The target was the plasmid maintenance system killer protein from the Terrabacteria group, possibly a single domain of it.

Target sequence: MAFERQAYKRLDILEAAPNKEALMQLPSNRFEALSGDRKGQYSIRINNKWRICFNWPDDSPTPFNIEIVDYH

Starting nanobody, numbered sequentially along the chain: QVQLVESGGGVVQAGGSLRLSCAASGSGSLIETMAWYRQAPGNVRRLVAAIKYSGDSTNYEDSVRGRFTISRDNAENTVSLQMNSLKPEDTAIYYCNVRFLNLVSLRVEESWGQGTQVTVSS

Folding the sequences together gives this model.
Amino acid sequence: MAFERQAYKRLDILEAAPNKEALMQLPSNRFEALSGDRKGQYSIRINNKWRICFNWPDDSPTPFNIEIVDYH
Amino acid sequence: QVQLVESGGGVVQAGGSLRLSCAASGSGSLIETMAWYRQAPGNVRRLVAAIKYSGDSTNYEDSVRGRFTISRDNAENTVSLQMNSLKPEDTAIYYCNVRFLNLVSLRVEESWGQGTQVTVSS
């Protein structure tokens, strides 16, 4: 149940954000721009193991391709 | 893999009230956002109201603000729309919508109900 509550909280934060910059302003997000195979994607933290990954190009009003990934 | 069943539609006089309900079923999913959309004849489907898991974050179409109230029961995965002071322009098919995390695919997905008719007569 801890994972479910943490996931809901972070998904709510992602969907409420008006832009990427709002995500960067909340330290608990641990916002990252990704590189390599995920260049153009970003992530925010759920917990020590899991992050939410998504695309959010400047011309999109909302993020898309939202998925949970294992963070290393 | 989330199945939605709407209920509560019908015919009502202007000024009356209706309560729509939508039950979401299916294991292996975390339902983050539940919403109601509506579509009047000849128009596109438009958002009426949305509510997030926490219940603190609600969003309403301007024309329904103050008249409609969205709520959810997280234990039963049910969303409701209390519609008061109904007007003929509220006549539409109302659709339940959910955005959810699929715990198998680990992706955020969307599901729609079949729709329930609301008709407001003058």
């Amino acid at each position: 149940m801890a994972f479910e509550r943490q996931a809901y909280k972070r998904l709510d934060i992602l969907e409420a954000a008006p832009n990427k910059e709002a995500l960067m302003q909340l330290p608990s997000n641990r916002f990252e721009a990704l590189s390599g195979d995920r260049k153009g994607q970003y992530s925010i933290r759920i917990n020590n193991k899991w992050r939410i990954c998504f695309n959010w190009p400047d011309d999109s009003p909302t993020p898309f391709n939202i998925e949970i990934v294992d963070y290393h | 893999q989330v199945q939605l069943v709407e209920s509560g539609g019908g015919v009502v006089q202007a000024g009356g009230s209706l309560r729509l309900s939508c039950a979401a079923s299916g294991s292996g999913s975390l339902i983050e956002t539940m919403a109601w959309y509506r579509q009047a004849p000849g128009n596109v489907r438009r958002l009426v109201a949305a509510i997030k898991y926490s219940g603190d974050s609600t969003n309403y179409e301007d024309s329904v603000r103050g008249r409609f109230t969205i709520s959810r029961d997280n234990a039963e995965n049910t969303v409701s729309l209390q519609m008061n002071s109904l007007k003929p322009e509220d006549t539409a098919i109302y659709y339940c919508n959910v955005r959810f995390l699929n715990l198998v695919s680990l992706r955020v997905e969307e599901s729609w109900g079949q729709g329930t008719q609301v008709t407001v007569s003058s």

All structures and changes in binding came from computation, not experiment.

Round 1 made the binder substitution Leu30Ile in CDR1, where leucine rested against the target's helical residues Glu4 and Tyr8. The predicted consequence was weaker binding. The variant could not be placed reliably on the target, so its contacts were unknown. Isoleucine branches closer to the backbone than leucine and may have fitted this surface less well.

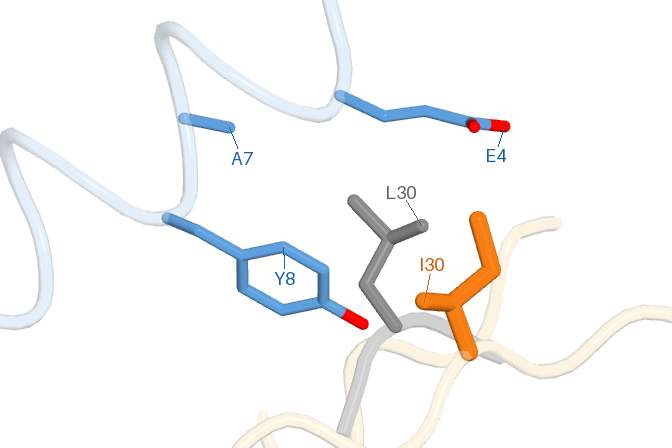
Leu30Ile near target Glu4, Ala7 and Tyr8, with the old side chain gray, the new one orange and target residues blue. In every panel, a dashed line is a polar contact in that particular model; the description keeps to bonds found in a majority of the models.

Round 2 combined Leu30Ile with Tyr53Phe and Ser54Arg in CDR2 and Arg99Tyr in CDR3. Leu30 and Tyr53 lay against the target's Tyr8, Ser54 grazed its Asp12, and Arg99 formed a salt bridge with its Glu15. With these substitutions, the binder was expected to bind less avidly than the baseline, still the starting design. No dependable pose emerged. Leu30Ile had already lost ground alone, and tyrosine could not supply Arg99's charge.

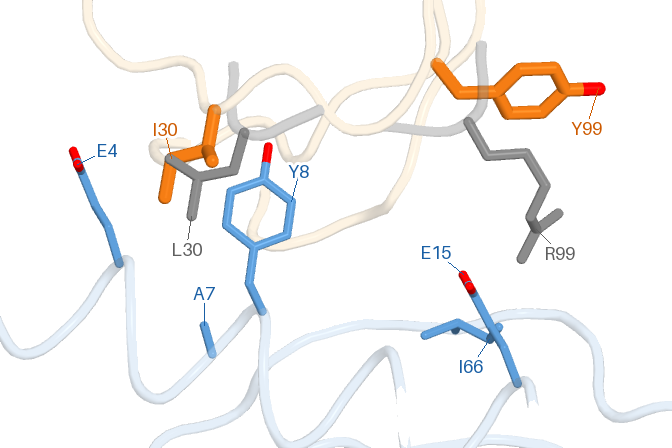
Leu30Ile and Arg99Tyr with target Glu4, Ala7, Tyr8, Glu15 and Ile66.

Round 3 tested Thr33Arg in CDR1, replacing a threonine that hydrogen-bonded to the target's Glu15. The binder bearing it underperformed the baseline in the prediction, and its placement was uncertain. Arginine suits a glutamate in charge, but may have been too long for a spot that a small hydroxyl already reached.

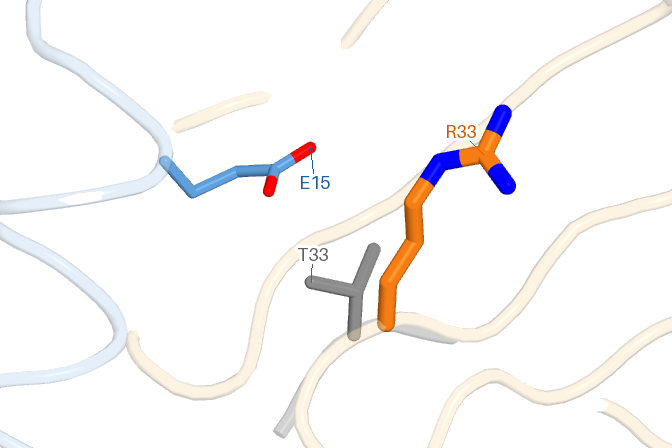
Thr33Arg beside target Glu15.

Round 4 introduced Leu30Ser, Arg99Ser, Leu101Phe and Leu106Met. Leu30 touched the target's Glu4 and Tyr8, and Arg99 paired with its Glu15. In CDR3, Leu101 and Leu106 covered the target's strand residue Ile68, with Leu106 also bonding to it backbone to backbone. The mutant's predicted binding was diminished, and its position was unresolved. The serines gave up nonpolar surface and a charge, though neither could be blamed individually.

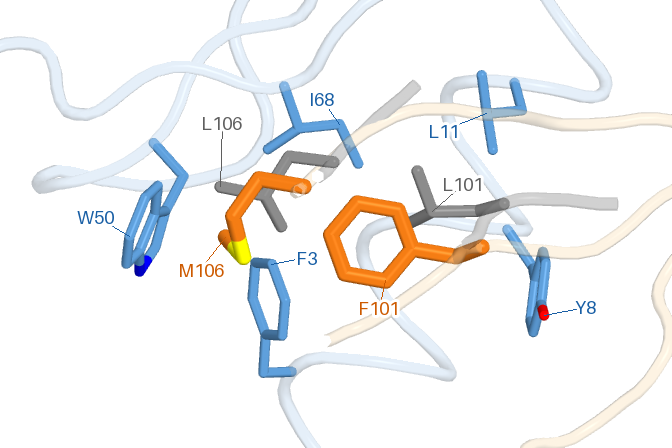
Leu106Met and Leu101Phe with target Phe3, Tyr8, Leu11, Trp50 and Ile68.

Round 5 made Tyr53Phe, Arg99Trp, Leu101Ile and Leu103Met. The old residues met the target's Tyr8, Glu15, Ile68 and, faintly, Phe3, respectively. For this set, computed binding worsened, with no trustworthy arrangement of the complex. Three substitutions were conservative, which made the loss of Arg99's salt bridge a plausible, unconfirmed cause.

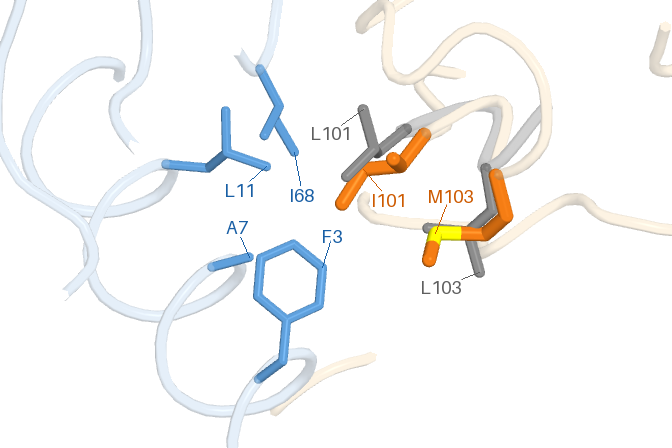
Leu101Ile and Leu103Met with target Phe3, Ala7, Leu11 and Ile68.

Round 6 brought Leu30Val, Thr33Val, Ser54Val and Val108Arg. Leu30 contacted the target's Glu4 and Tyr8, Thr33 bonded to its Glu15, and Ser54 brushed its Asp12. Val108 in CDR3 held the target's Ile66 through packing and backbone hydrogen bonding. With these four, the modelled binder gripped less well and had no clear pose. Valine cannot donate a side-chain hydrogen bond to an acid, and arginine is an awkward partner for isoleucine, so several causes were possible.

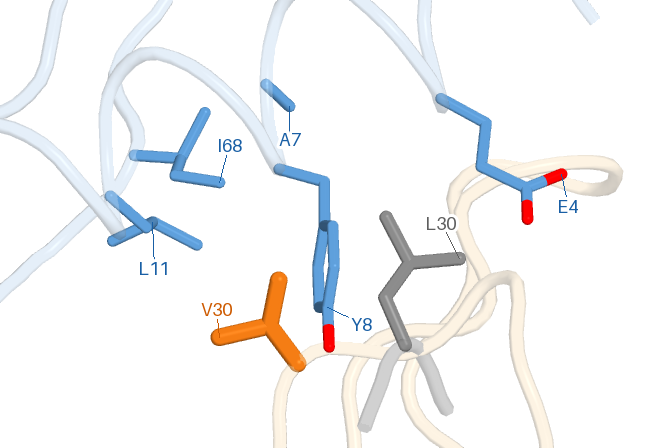
Leu30Val with target Glu4, Ala7, Tyr8, Leu11 and Ile68.

Round 7 tried Thr33Asn, Tyr53Glu, Leu101Asn and Leu106Arg. Thr33 bonded to the target's Glu15, Tyr53 leaned on its Tyr8, and both leucines touched its Ile68. The binder bearing this set was predicted to fall short of the baseline, and its contacts could not be established. Polar side chains probably made poor cover for Ile68, while the new glutamate added negative charge near an acidic surface.

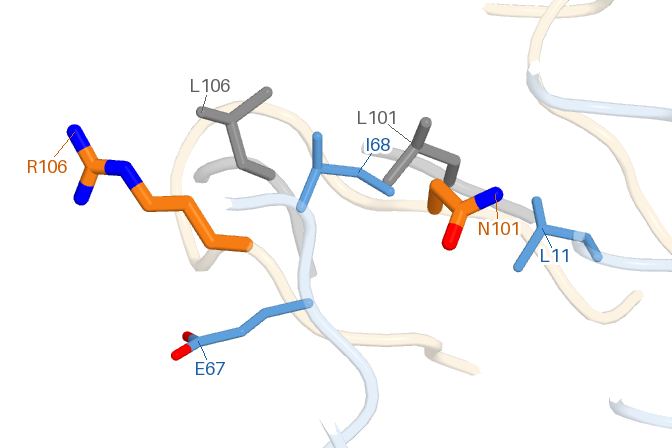
Leu106Arg and Leu101Asn, laid onto the baseline's pose, with target Leu11, Glu67 and Ile68.

Round 8 made Arg107Asn alone, at a CDR3 arginine that lay along the target's Glu67 and formed a salt bridge with it. The mutant showed reduced binding in the calculation and no settled orientation. Asparagine is short and neutral, so the result suggested that this charge pair helped anchor the loop.

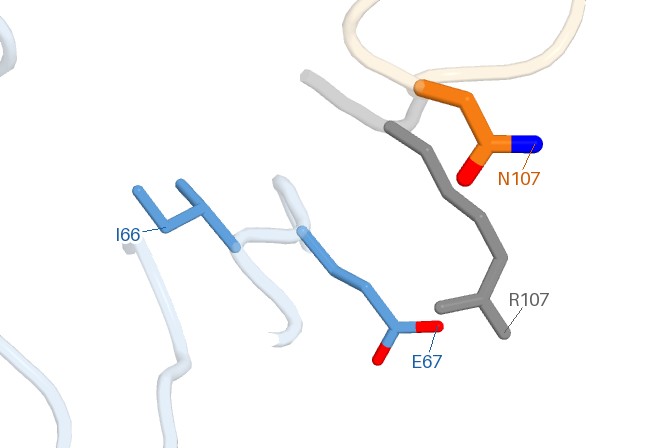
Arg107Asn with target Ile66 and Glu67.

Round 9 combined Ile31Met, Ser54Ile, Leu106Phe and Arg107Lys. The backbone of Ile31 in CDR1 bonded to the target's Tyr8, Ser54 skimmed its Asp12, and Leu106 and Arg107 engaged its Ile68 and Glu67. The computed effect was a decline in binding, again without a reliable pose. Keeping a positive charge at 107 was not enough in this combination, and the contacts offered no explanation.

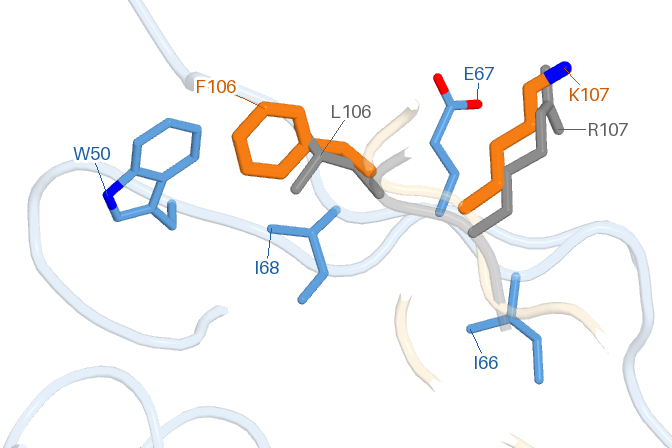
Leu106Phe and Arg107Lys with target Trp50, Ile66, Glu67 and Ile68.

Round 10 introduced Leu30Tyr, plus Lys52Asn and Thr58Ile in CDR2. Leu30 touched the target's Glu4 and Tyr8, Lys52 lay against its Glu15 and bonded to that residue's backbone, and Thr58 had no lasting contact. With these substitutions, the binder was predicted to bind more avidly, and it became the baseline.

Tyr30 rested on the target's Tyr8, Asn52 and Ser54 hydrogen-bonded to its Asp12, and Ile58 stayed clear of the interface. The binder's Ile31 and Tyr53 lost their contacts with Tyr8, and its Asp56 came near the like-charged Asp12. Aromatic packing and short donors around Asp12 may have outweighed those costs, but no substitution was isolated.

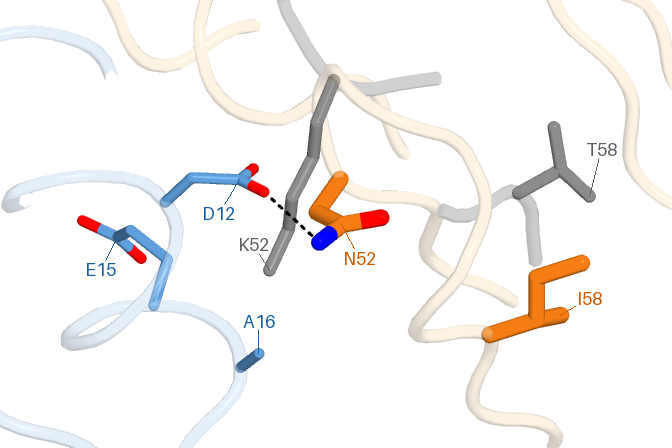
Lys52Asn and Thr58Ile with target Asp12, Glu15 and Ala16.

Round 11 tested Thr33Phe, Leu101Trp and Arg107Lys. In the new baseline, Thr33 only just reached the target's Glu15, Leu101 nestled against its Tyr8, Leu11 and Ile68, and Arg107 paired with its Glu67. The binder bearing these substitutions fell far below the baseline in predicted binding and could not be positioned with confidence. The large rings may have crowded sites that fitted threonine and leucine.

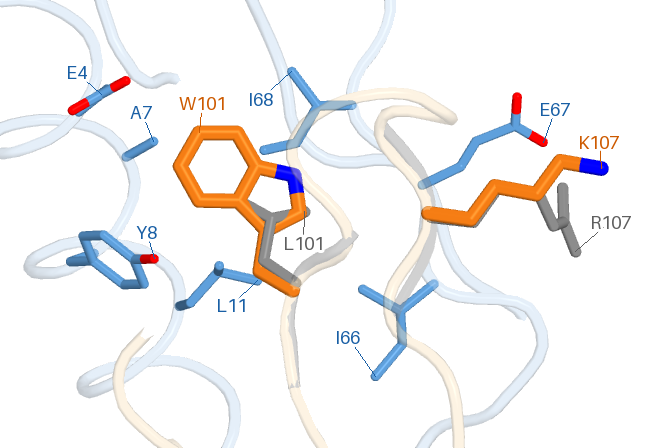
Leu101Trp and Arg107Lys with target Glu4, Ala7, Tyr8, Leu11, Ile66, Glu67 and Ile68.

Round 12 made Glu109Gly, at a CDR3 residue with no persistent target contact. The mutant's modelled binding was sharply diminished, and its pose was indeterminate. Contacts did not account for this. Glycine might have loosened the neighbouring binding segment in this particular sequence.

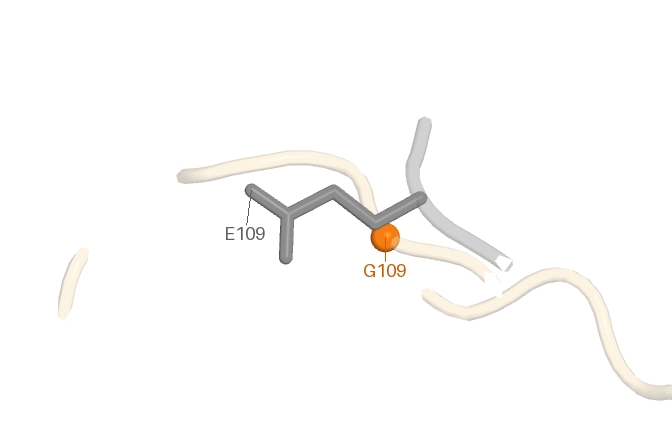
Glu109Gly, laid onto the baseline's pose, with no target residue close enough to draw.

Round 13 brought Glu32Thr, Asp56Ser, Ser57Met and Leu106Asp. Glu32 in CDR1 touched the target's Leu11, Asp12 and Glu15, and like Asp56 it held a negative charge near Asp12. Ser57 met the target's Ala16, while Leu106 lay against its Phe3 and Trp50 and bonded to the Ile68 backbone. Here predicted binding worsened greatly, leaving no credible pose. Aspartate among those hydrophobic residues could have overwhelmed any relief from removing two acids.

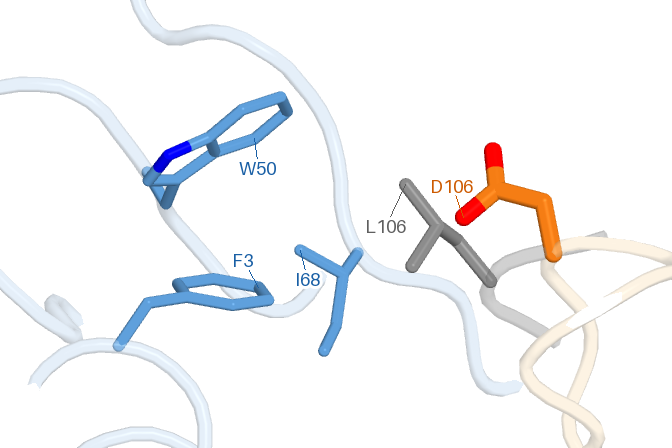
Leu106Asp, laid onto the baseline's pose, with target Phe3, Trp50 and Ile68.

Round 14 combined Glu32Asp, Asn52Val, Tyr53Phe and Asp56Ser. All four old residues bordered the target's Asp12: Glu32 and Asp56 as like charges, Asn52 and the Tyr53 backbone as hydrogen-bond partners. With this set, the binder was expected to bind far less avidly, and its placement remained unclear. Position 32 stayed acidic while 52 lost its side-chain donor, which may have left Asp12 poorly matched.

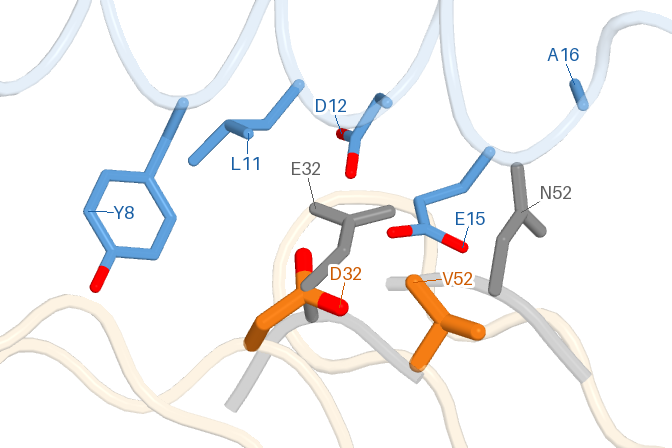
Glu32Asp and Asn52Val with target Tyr8, Leu11, Asp12, Glu15 and Ala16.

Round 15 made Glu32Leu alone, replacing the glutamate that pressed against the target's Leu11, Asp12 and Glu15. The binder bearing it far outperformed the baseline in the prediction and took its place.

Leu32 settled against the target's Leu11. The binder's Tyr30, Ser54 and Arg99 added contacts with the target's Glu4, Asp12 and Glu15, respectively, while Leu101 left the target's Tyr8 and Leu106 left its Trp50. Leucine probably both removed the repulsion with Asp12 and gave Leu11 a nonpolar partner. Aspartate had offered neither benefit, and threonine, tested among other changes, had offered little nonpolar surface.

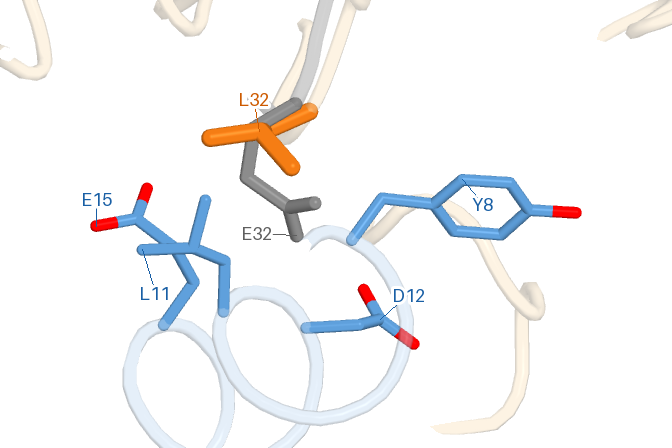
Glu32Leu with target Tyr8, Leu11, Asp12 and Glu15.

Round 16 introduced Ser29Val, Tyr53Arg, Leu103Arg and Glu109Gly. Tyr53 touched the target's Tyr8 and bonded to its Asp12 through the binder's backbone, while the other three had no regular contact. The mutant's predicted binding was enhanced, and all four substitutions entered the baseline.

Arg103 formed a salt bridge with the target's Glu4 and a hydrogen bond to its Tyr8. Arg53 kept the backbone bond but not the Tyr8 contact, and Val29 and Gly109 remained away from the target. The binder's Arg99 reached the target's Pro63 backbone, and Leu101 and Leu106 regained Tyr8 and Ile68, although Tyr30 left Glu4. Added positive charge plausibly suited this acidic face, without any one substitution earning the credit. Glu109Gly had been costly alone, so its effect either depended on context or was outweighed here.

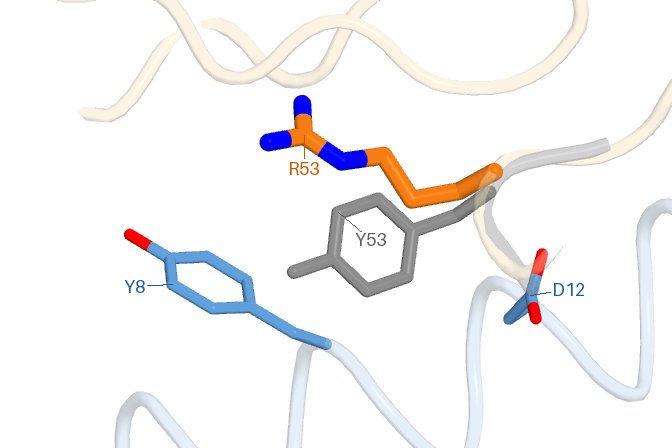
Tyr53Arg with target Tyr8 and Asp12.

Round 17 tried Leu32Met, Arg99Ser and Leu106Met. Leu32 now touched the target's Leu11 and Glu15, Arg99 paired with its Glu15 and bonded to its Pro63 backbone, and Leu106 held its Ile68. The computed result was much weaker binding, so the baseline stood.

Both methionines kept the leucines' contacts, and Met106 also reached the target's Phe3. Ser99 hydrogen-bonded to Glu15 but lost the salt bridge and the Pro63 bond. The binder's Asn52 stopped packing against the target's Asp12 and Ala16, and Arg53 lost its backbone bond. Losing Arg99 was the likeliest cause, consistent with every earlier set that replaced it, though it was never changed alone.

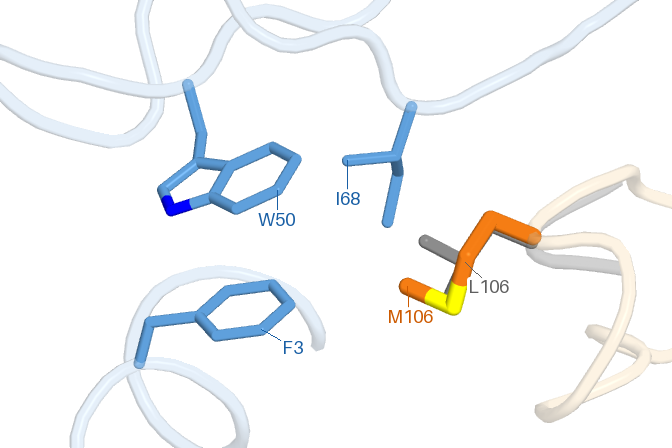
Leu106Met with target Phe3, Trp50 and Ile68.

The best design overall came from round 16, with a confidently modelled interface and far better predicted binding than the start. It carried Ser29Val, Leu30Tyr, Glu32Leu, Lys52Asn, Tyr53Arg, Thr58Ile, Leu103Arg and Glu109Gly.

Final sequence: QVQLVESGGGVVQAGGSLRLSCAASGSGVYILTMAWYRQAPGNVRRLVAAINRSGDSINYEDSVRGRFTISRDNAENTVSLQMNSLKPEDTAIYYCNVRFLNRVSLRVGESWGQGTQVTVSS

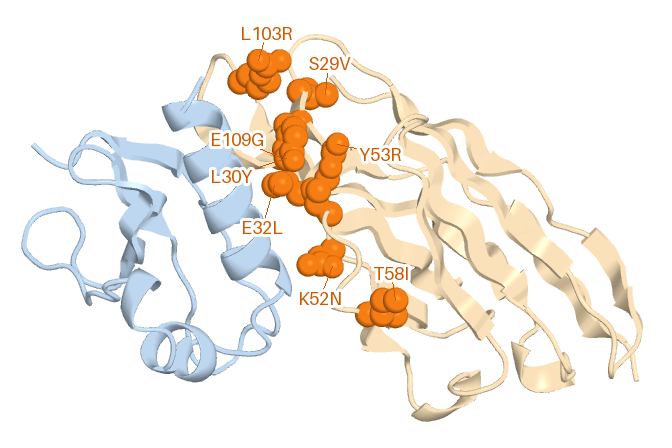
The final complex, with the target pale blue, the binder pale orange and side chains that differ from the start as orange spheres.

The predictions favored a binder that covered the target's nonpolar residues and answered the acids around them. The clearest preference was for leucine over glutamate at binder position 32, against the target's Leu11. Tyr30 covered the target's Tyr8, Leu101 spanned its Tyr8, Leu11 and Ile68, and Leu106 and Val108 held its Ile68 and Ile66 through packing and backbone bonds. Arginines at binder positions 99, 103 and 107 paired with the target's Glu15, Glu4 and Glu67. Small hydrogen-bond donors served elsewhere, with Thr33 facing the target's Glu15 and Asn52 and Ser54 facing its Asp12.

Single substitutions in the models argued against an acid at binder position 32, isoleucine at 30, arginine at 33 and asparagine at 107, and urged caution with glycine at 109. Combined substitutions gave less certain warnings against removing Arg99, putting bulky rings at 33 or 101, and placing polar or charged side chains at 101 or 106.